The target was low molecular weight phosphotyrosine protein phosphatase.

Target sequence: RCLRAKMAEQAPKSVLFVCLGNICRSPIAEAVFRKLVTDQNVSDKWRIDSAATSTYEVGNPPDYRGQNCMKKHGVPMNHVARQVTKEDFVTFDYMLCMDESNLRDLTRKSHQVNNSKAKIELLGSYDPQKQLIIEDPYYGNESDFETVYQQCLRCCRAFLEKAH

Starting nanobody, numbered sequentially along its chain: ELQLVESGGGLVQAGGSLTVSCAASGFTLSTYQMHWSRQAPGKERELVATINIVGSTYYADTVKGRFTISRDNAKNTLYLQMNSLKPEDTAMYYCARVETKGKRYEYWGQGTQVTVSG

All structures and outcomes here were computed rather than measured and may not reflect real binding.

The first mutant combined N52E and Y58F in the binder's CDR2, and the starting design, as the current lead, was predicted to remain the better binder. The edits replaced a neutral amide with an acid and removed a ring hydroxyl. Neither design could be placed reliably on the target, so the decline could not be traced to a contact or to either edit.

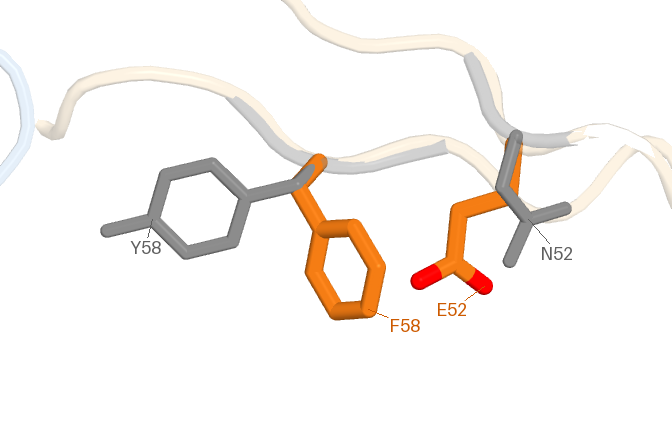
Binder edits N52E and Y58F, with the old binder overlaid on the new pose, old side chains gray and new ones orange; target residues, blue in close-ups, were too distant to draw. Only one of the repeated predictions is pictured each time, with dashes for its possible hydrogen bonds; the description keeps to bonds found in a majority of the models.

Y105K, in CDR3, was predicted to reduce affinity. It exchanged a broad aromatic ring for a flexible, positively charged chain, but the binding mode remained uncertain and offered no explanation.

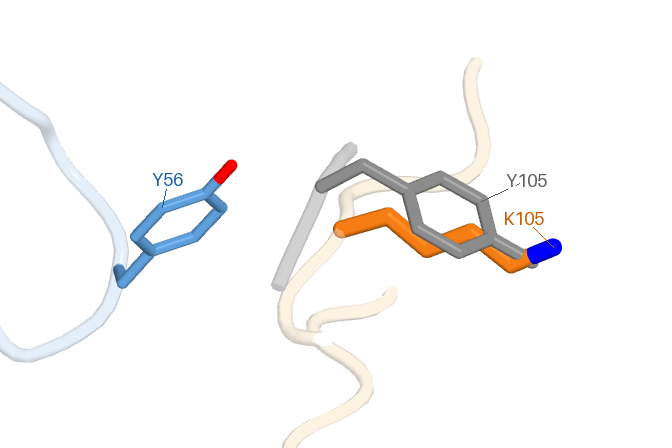
Binder edit Y105K beside target Y56.

With K101R, also in CDR3, the nanobody likely ranked below the current lead as a binder. The edit kept the positive charge while spreading it over a larger group, and no dependable pose emerged.

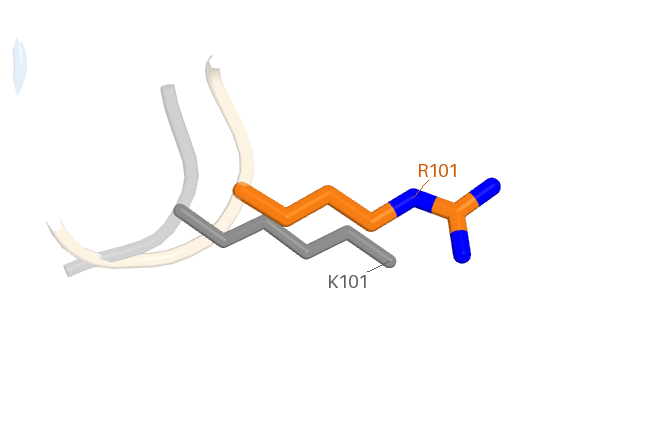
Binder edit K101R, with no target residue near enough to draw.

When Q33R in CDR1 was paired with V54A in CDR2, the current lead was expected to remain the stronger binder. One edit added a long cationic side chain and the other trimmed a hydrophobic one. Their effects could not be separated, and the interface was still undefined.

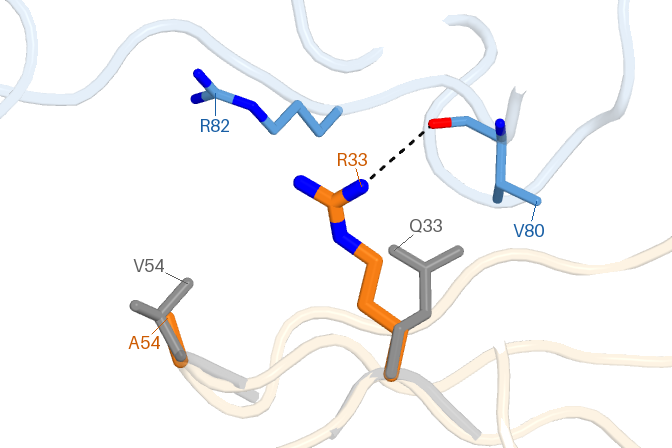
Binder edits Q33R and V54A near target V80 and R82, with the old binder overlaid on the new pose.

The pair Y58L and T100V was computed to be affinity-reducing. Both edits removed a hydroxyl, and Y58L also gave up an aromatic ring. Making these CDR2 and CDR3 positions aliphatic did not settle the nanobody on the target.

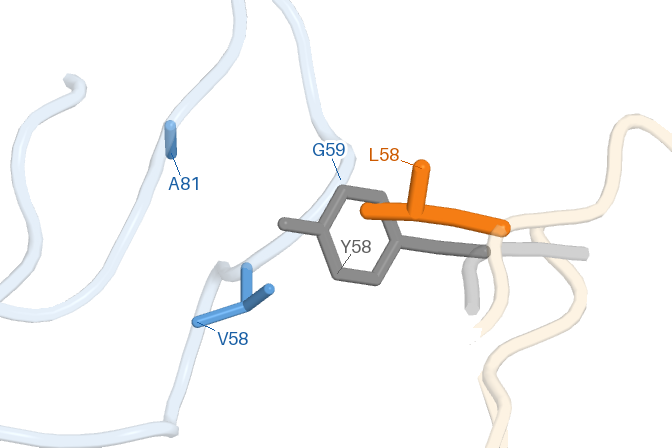
Binder edit Y58L with target V58, G59 and A81.

Carrying Q33L and Y58T, the next mutant fell below the current lead in predicted binding. Leucine lacks the hydrogen-bonding amide of glutamine, and threonine offers much less surface than tyrosine, but the model was too uncertain to show whether either loss mattered.

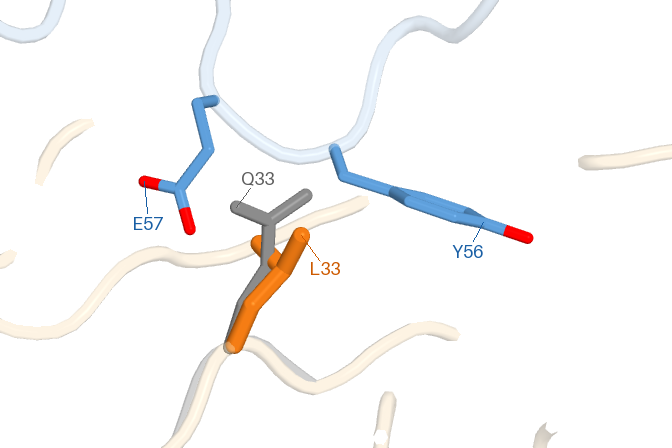
Binder edit Q33L near target Y56 and E57, with the old binder overlaid on the new pose.

Introducing T50W in CDR2 left the current lead as the better predicted binder. A small polar residue became a bulky indole, again without trustworthy contacts to interpret. None of the edits so far was carried forward.

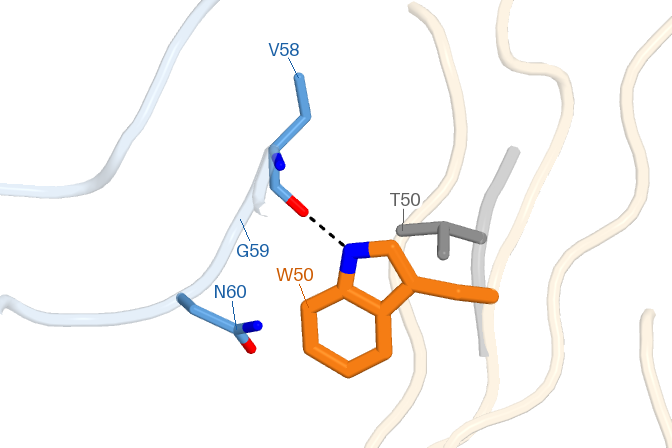
Binder edit T50W with target V58, G59 and N60.

G102R, in CDR3, was predicted to enhance affinity greatly, and this mutant became the current lead. The nanobody now took a defined position on the target, yet R102 only grazed target Y139, too little contact to explain the gain. Because glycine allows unusual backbone freedom, replacing it may have steadied CDR3 in a shape suited to the target's loops.

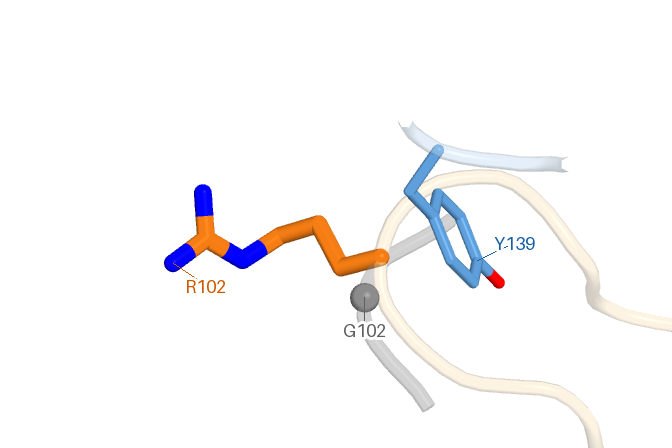
Binder edit G102R beside target Y139.

With Q33N added, the nanobody likely ranked alongside the current lead as a binder, and the edit was not kept. Binder Q33 had formed hydrogen bonds with target N60 and with the backbone of target Y56 and V58. Asparagine, which holds the same amide on a chain one carbon shorter, made only faint contact with target Y56, E57 and N60. Binder T50 gained a hydrogen bond to the target's V58 backbone, which may have offset the loss.

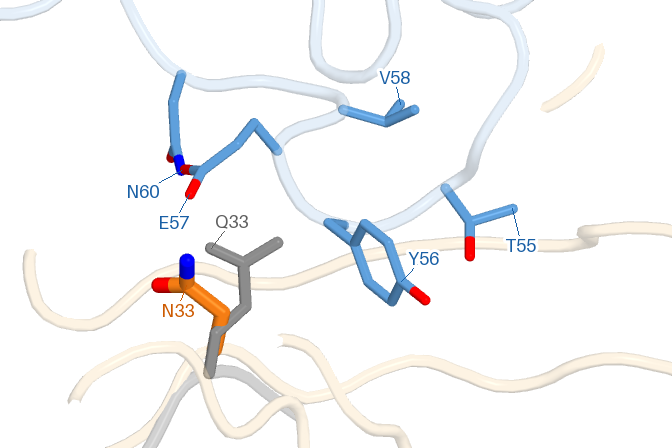
Binder edit Q33N with target T55, Y56, E57, V58 and N60.

When K103F and E106I were made together in CDR3, the mutant was predicted to outperform the current lead by a wide margin, and both edits were carried forward with G102R. Binder position 103 kept its backbone hydrogen bond to target Y139, with no new contact evident for the phenyl ring. Binder E106 had hydrogen-bonded to target T55 and rested against target Y56, whereas I106 kept only the packing.

Elsewhere, binder T100 came to lie against target Y56, while binder Q33 and R104 lost their hydrogen bonds to that residue. A more nonpolar setting for the target's tyrosine ring may have outweighed the lost polar contacts, although neither edit could be credited alone.

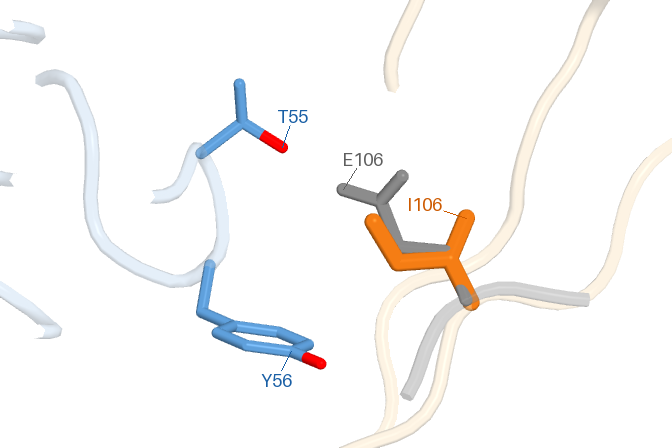
Binder edit E106I beside target T55 and Y56.

Y58R was computed to reduce affinity sharply. In the current lead, binder Y58 lay against target V58 and G59, where a small hydrophobic side chain and an exposed stretch of backbone offer a natural seat for a flat ring. Charged, flexible arginine probably suited this surface poorly, and the mutant could not be placed reliably.

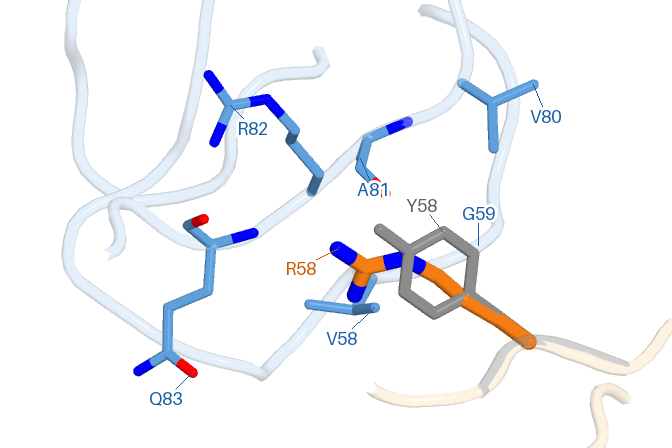
Binder edit Y58R overlaid on the earlier pose, with target V58, G59 and V80 to Q83.

With Y58K, the nanobody likely ranked far below the current lead as a binder. It too lacked a dependable pose. The agreement between lysine and arginine suggested that losing the ring over target V58 and G59 was costly, that a positive charge near target R82 was unfavorable, or both.

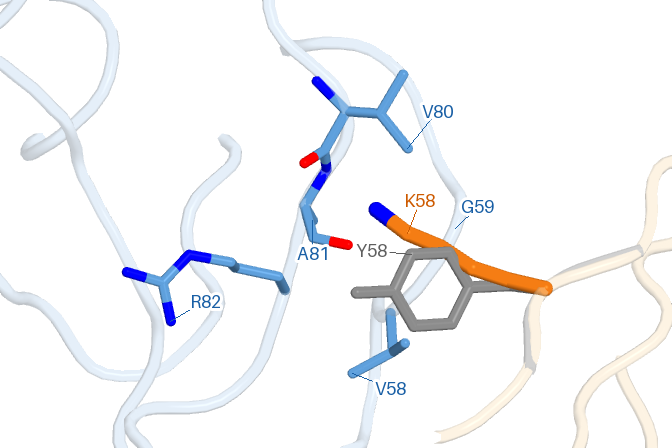
Binder edit Y58K overlaid on the earlier pose, with target V58, G59 and V80 to R82.

Combining T100Y with I106N left the current lead as much the stronger predicted binder. Binder T100 had packed against target Y56 and Y138, hydrogen-bonded to Y138, and used its backbone to bond with Y138 and Y139. Tyrosine may have been too large for this closely engaged position, while asparagine removed the hydrophobic surface that I106 presented to target Y56. The mutant had no defined binding mode, and either edit could have been responsible.

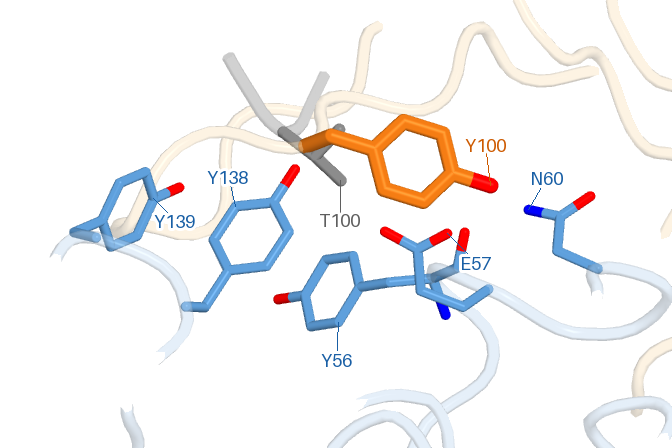
Binder edit T100Y overlaid on the earlier pose, with target Y56, E57, N60, Y138 and Y139.

Q33N, now tested in the presence of K103F and E106I, was predicted to be affinity-reducing. The glutamine's hydrogen bonds to target N60 and the target's V58 backbone gave way to marginal contact with target Y56, E57 and N60, and binder T50 again picked up the V58 backbone. A similar exchange had been neutral earlier. The cost of shortening this side chain thus appeared to depend on the rest of the binder, for reasons the contacts did not reveal.

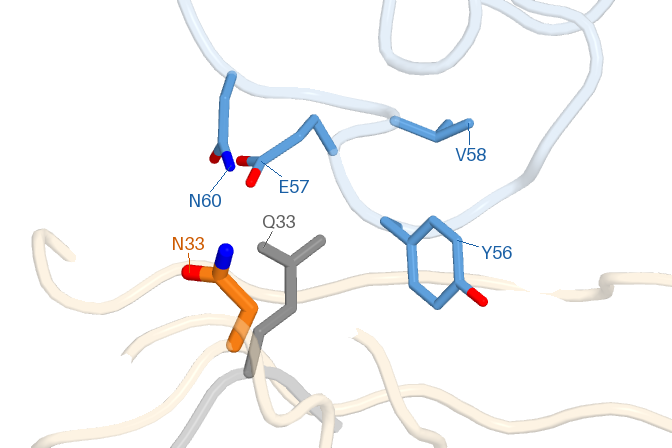
Binder edit Q33N with target Y56, E57, V58 and N60.

With V98L in CDR3, the mutant fell far below the current lead in predicted binding. Leucine packed against target Y56 as valine had, and binder R104 and Y105 even gained backbone hydrogen bonds to that residue, so the contacts did not account for the drop. The longer side chain may have disturbed the fit around the tyrosine ring.

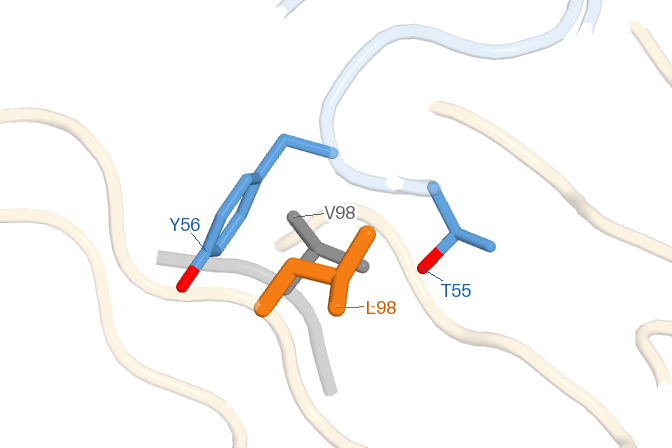
Binder edit V98L beside target T55 and Y56.

When V98W was paired with R104N, the current lead was expected to remain by far the better binder. Binder R104 had lain against target L20, Y56 and Y138 and formed a salt bridge with target D136, a role for which asparagine has neither the reach nor the charge. Tryptophan also added considerable bulk where V98 had met target Y56. Either change could explain why the mutant had no reliable pose.

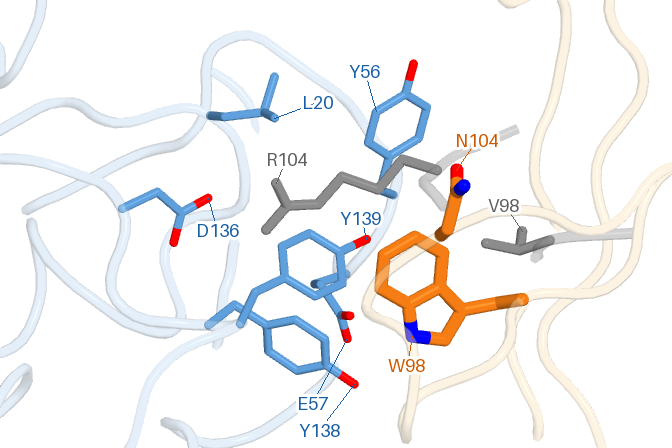
Binder edits V98W and R104N with target L20, Y56, E57, D136, Y138 and Y139.

F103P with Y105K was computed to weaken affinity greatly, and the interface became uncertain. Binder F103 had made a backbone hydrogen bond to target Y139, which proline, with its constrained ring and missing amide hydrogen, may have disrupted. Binder Y105 had only brushed target Y56, but Y105K alone had been unfavorable in the starting design, so the proline could not be assigned all the blame.

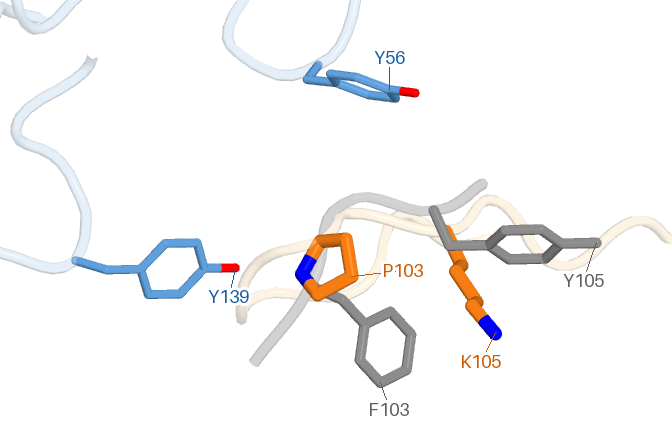
Binder edits F103P and Y105K with target Y56 and Y139.

With T50F and T100I, the nanobody likely ranked far below the current lead as a binder, and its position on the target was unresolved. Binder T50 had sat against target V58, where a phenyl ring may not have fitted. Isoleucine kept the branching of T100 but was larger and lacked the hydroxyl that bonded to target Y138. The two effects could not be separated.

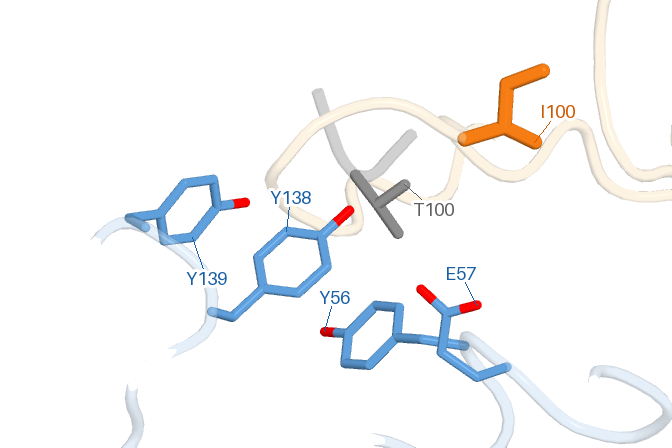
Binder edit T100I overlaid on the earlier pose, with target Y56, E57, Y138 and Y139.

The best design overall carried G102R, K103F and E106I. It had a confidently modelled interface and was predicted to bind far better than the starting nanobody.

Final sequence: ELQLVESGGGLVQAGGSLTVSCAASGFTLSTYQMHWSRQAPGKERELVATINIVGSTYYADTVKGRFTISRDNAKNTLYLQMNSLKPEDTAMYYCARVETKRFRYIYWGQGTQVTVSG

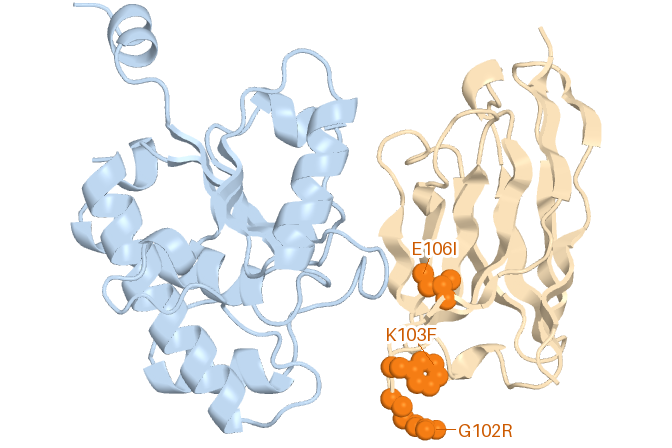
The final complex, with the target pale blue, the binder pale orange and binder R102, F103 and I106 as orange spheres.

Taken together, the predictions favored a binder whose CDR3 spanned the target's T55 to N60 and D136 to Y139 loops. Target Y56 was central, surrounded by a compact valine at binder position 98, a threonine at 100 that also hydrogen-bonded to target Y138, an arginine at 104 that paired with target D136, and a hydrophobic isoleucine at 106. Arginine was preferred to glycine at 102, and position 103 supplied a backbone hydrogen bond to target Y139.

Outside CDR3, the favored design used a glutamine at 33, long enough to bond with target V58 and N60, a small threonine at 50 against target V58, and a tyrosine at 58 over target V58 and G59. Binder N52 bonded to target N60. Binder H35 and L47 met target T55, and binder E44 engaged the target's helical R108 and Q112, though these three positions were never varied. The predictions argued against positive charge at binder position 58, a shorter side chain at 33 and extra bulk at 50 or 98. On the weaker evidence of paired edits, they also disfavored larger or nonpolar residues at 100, proline at 103, and asparagine at 104 or 106.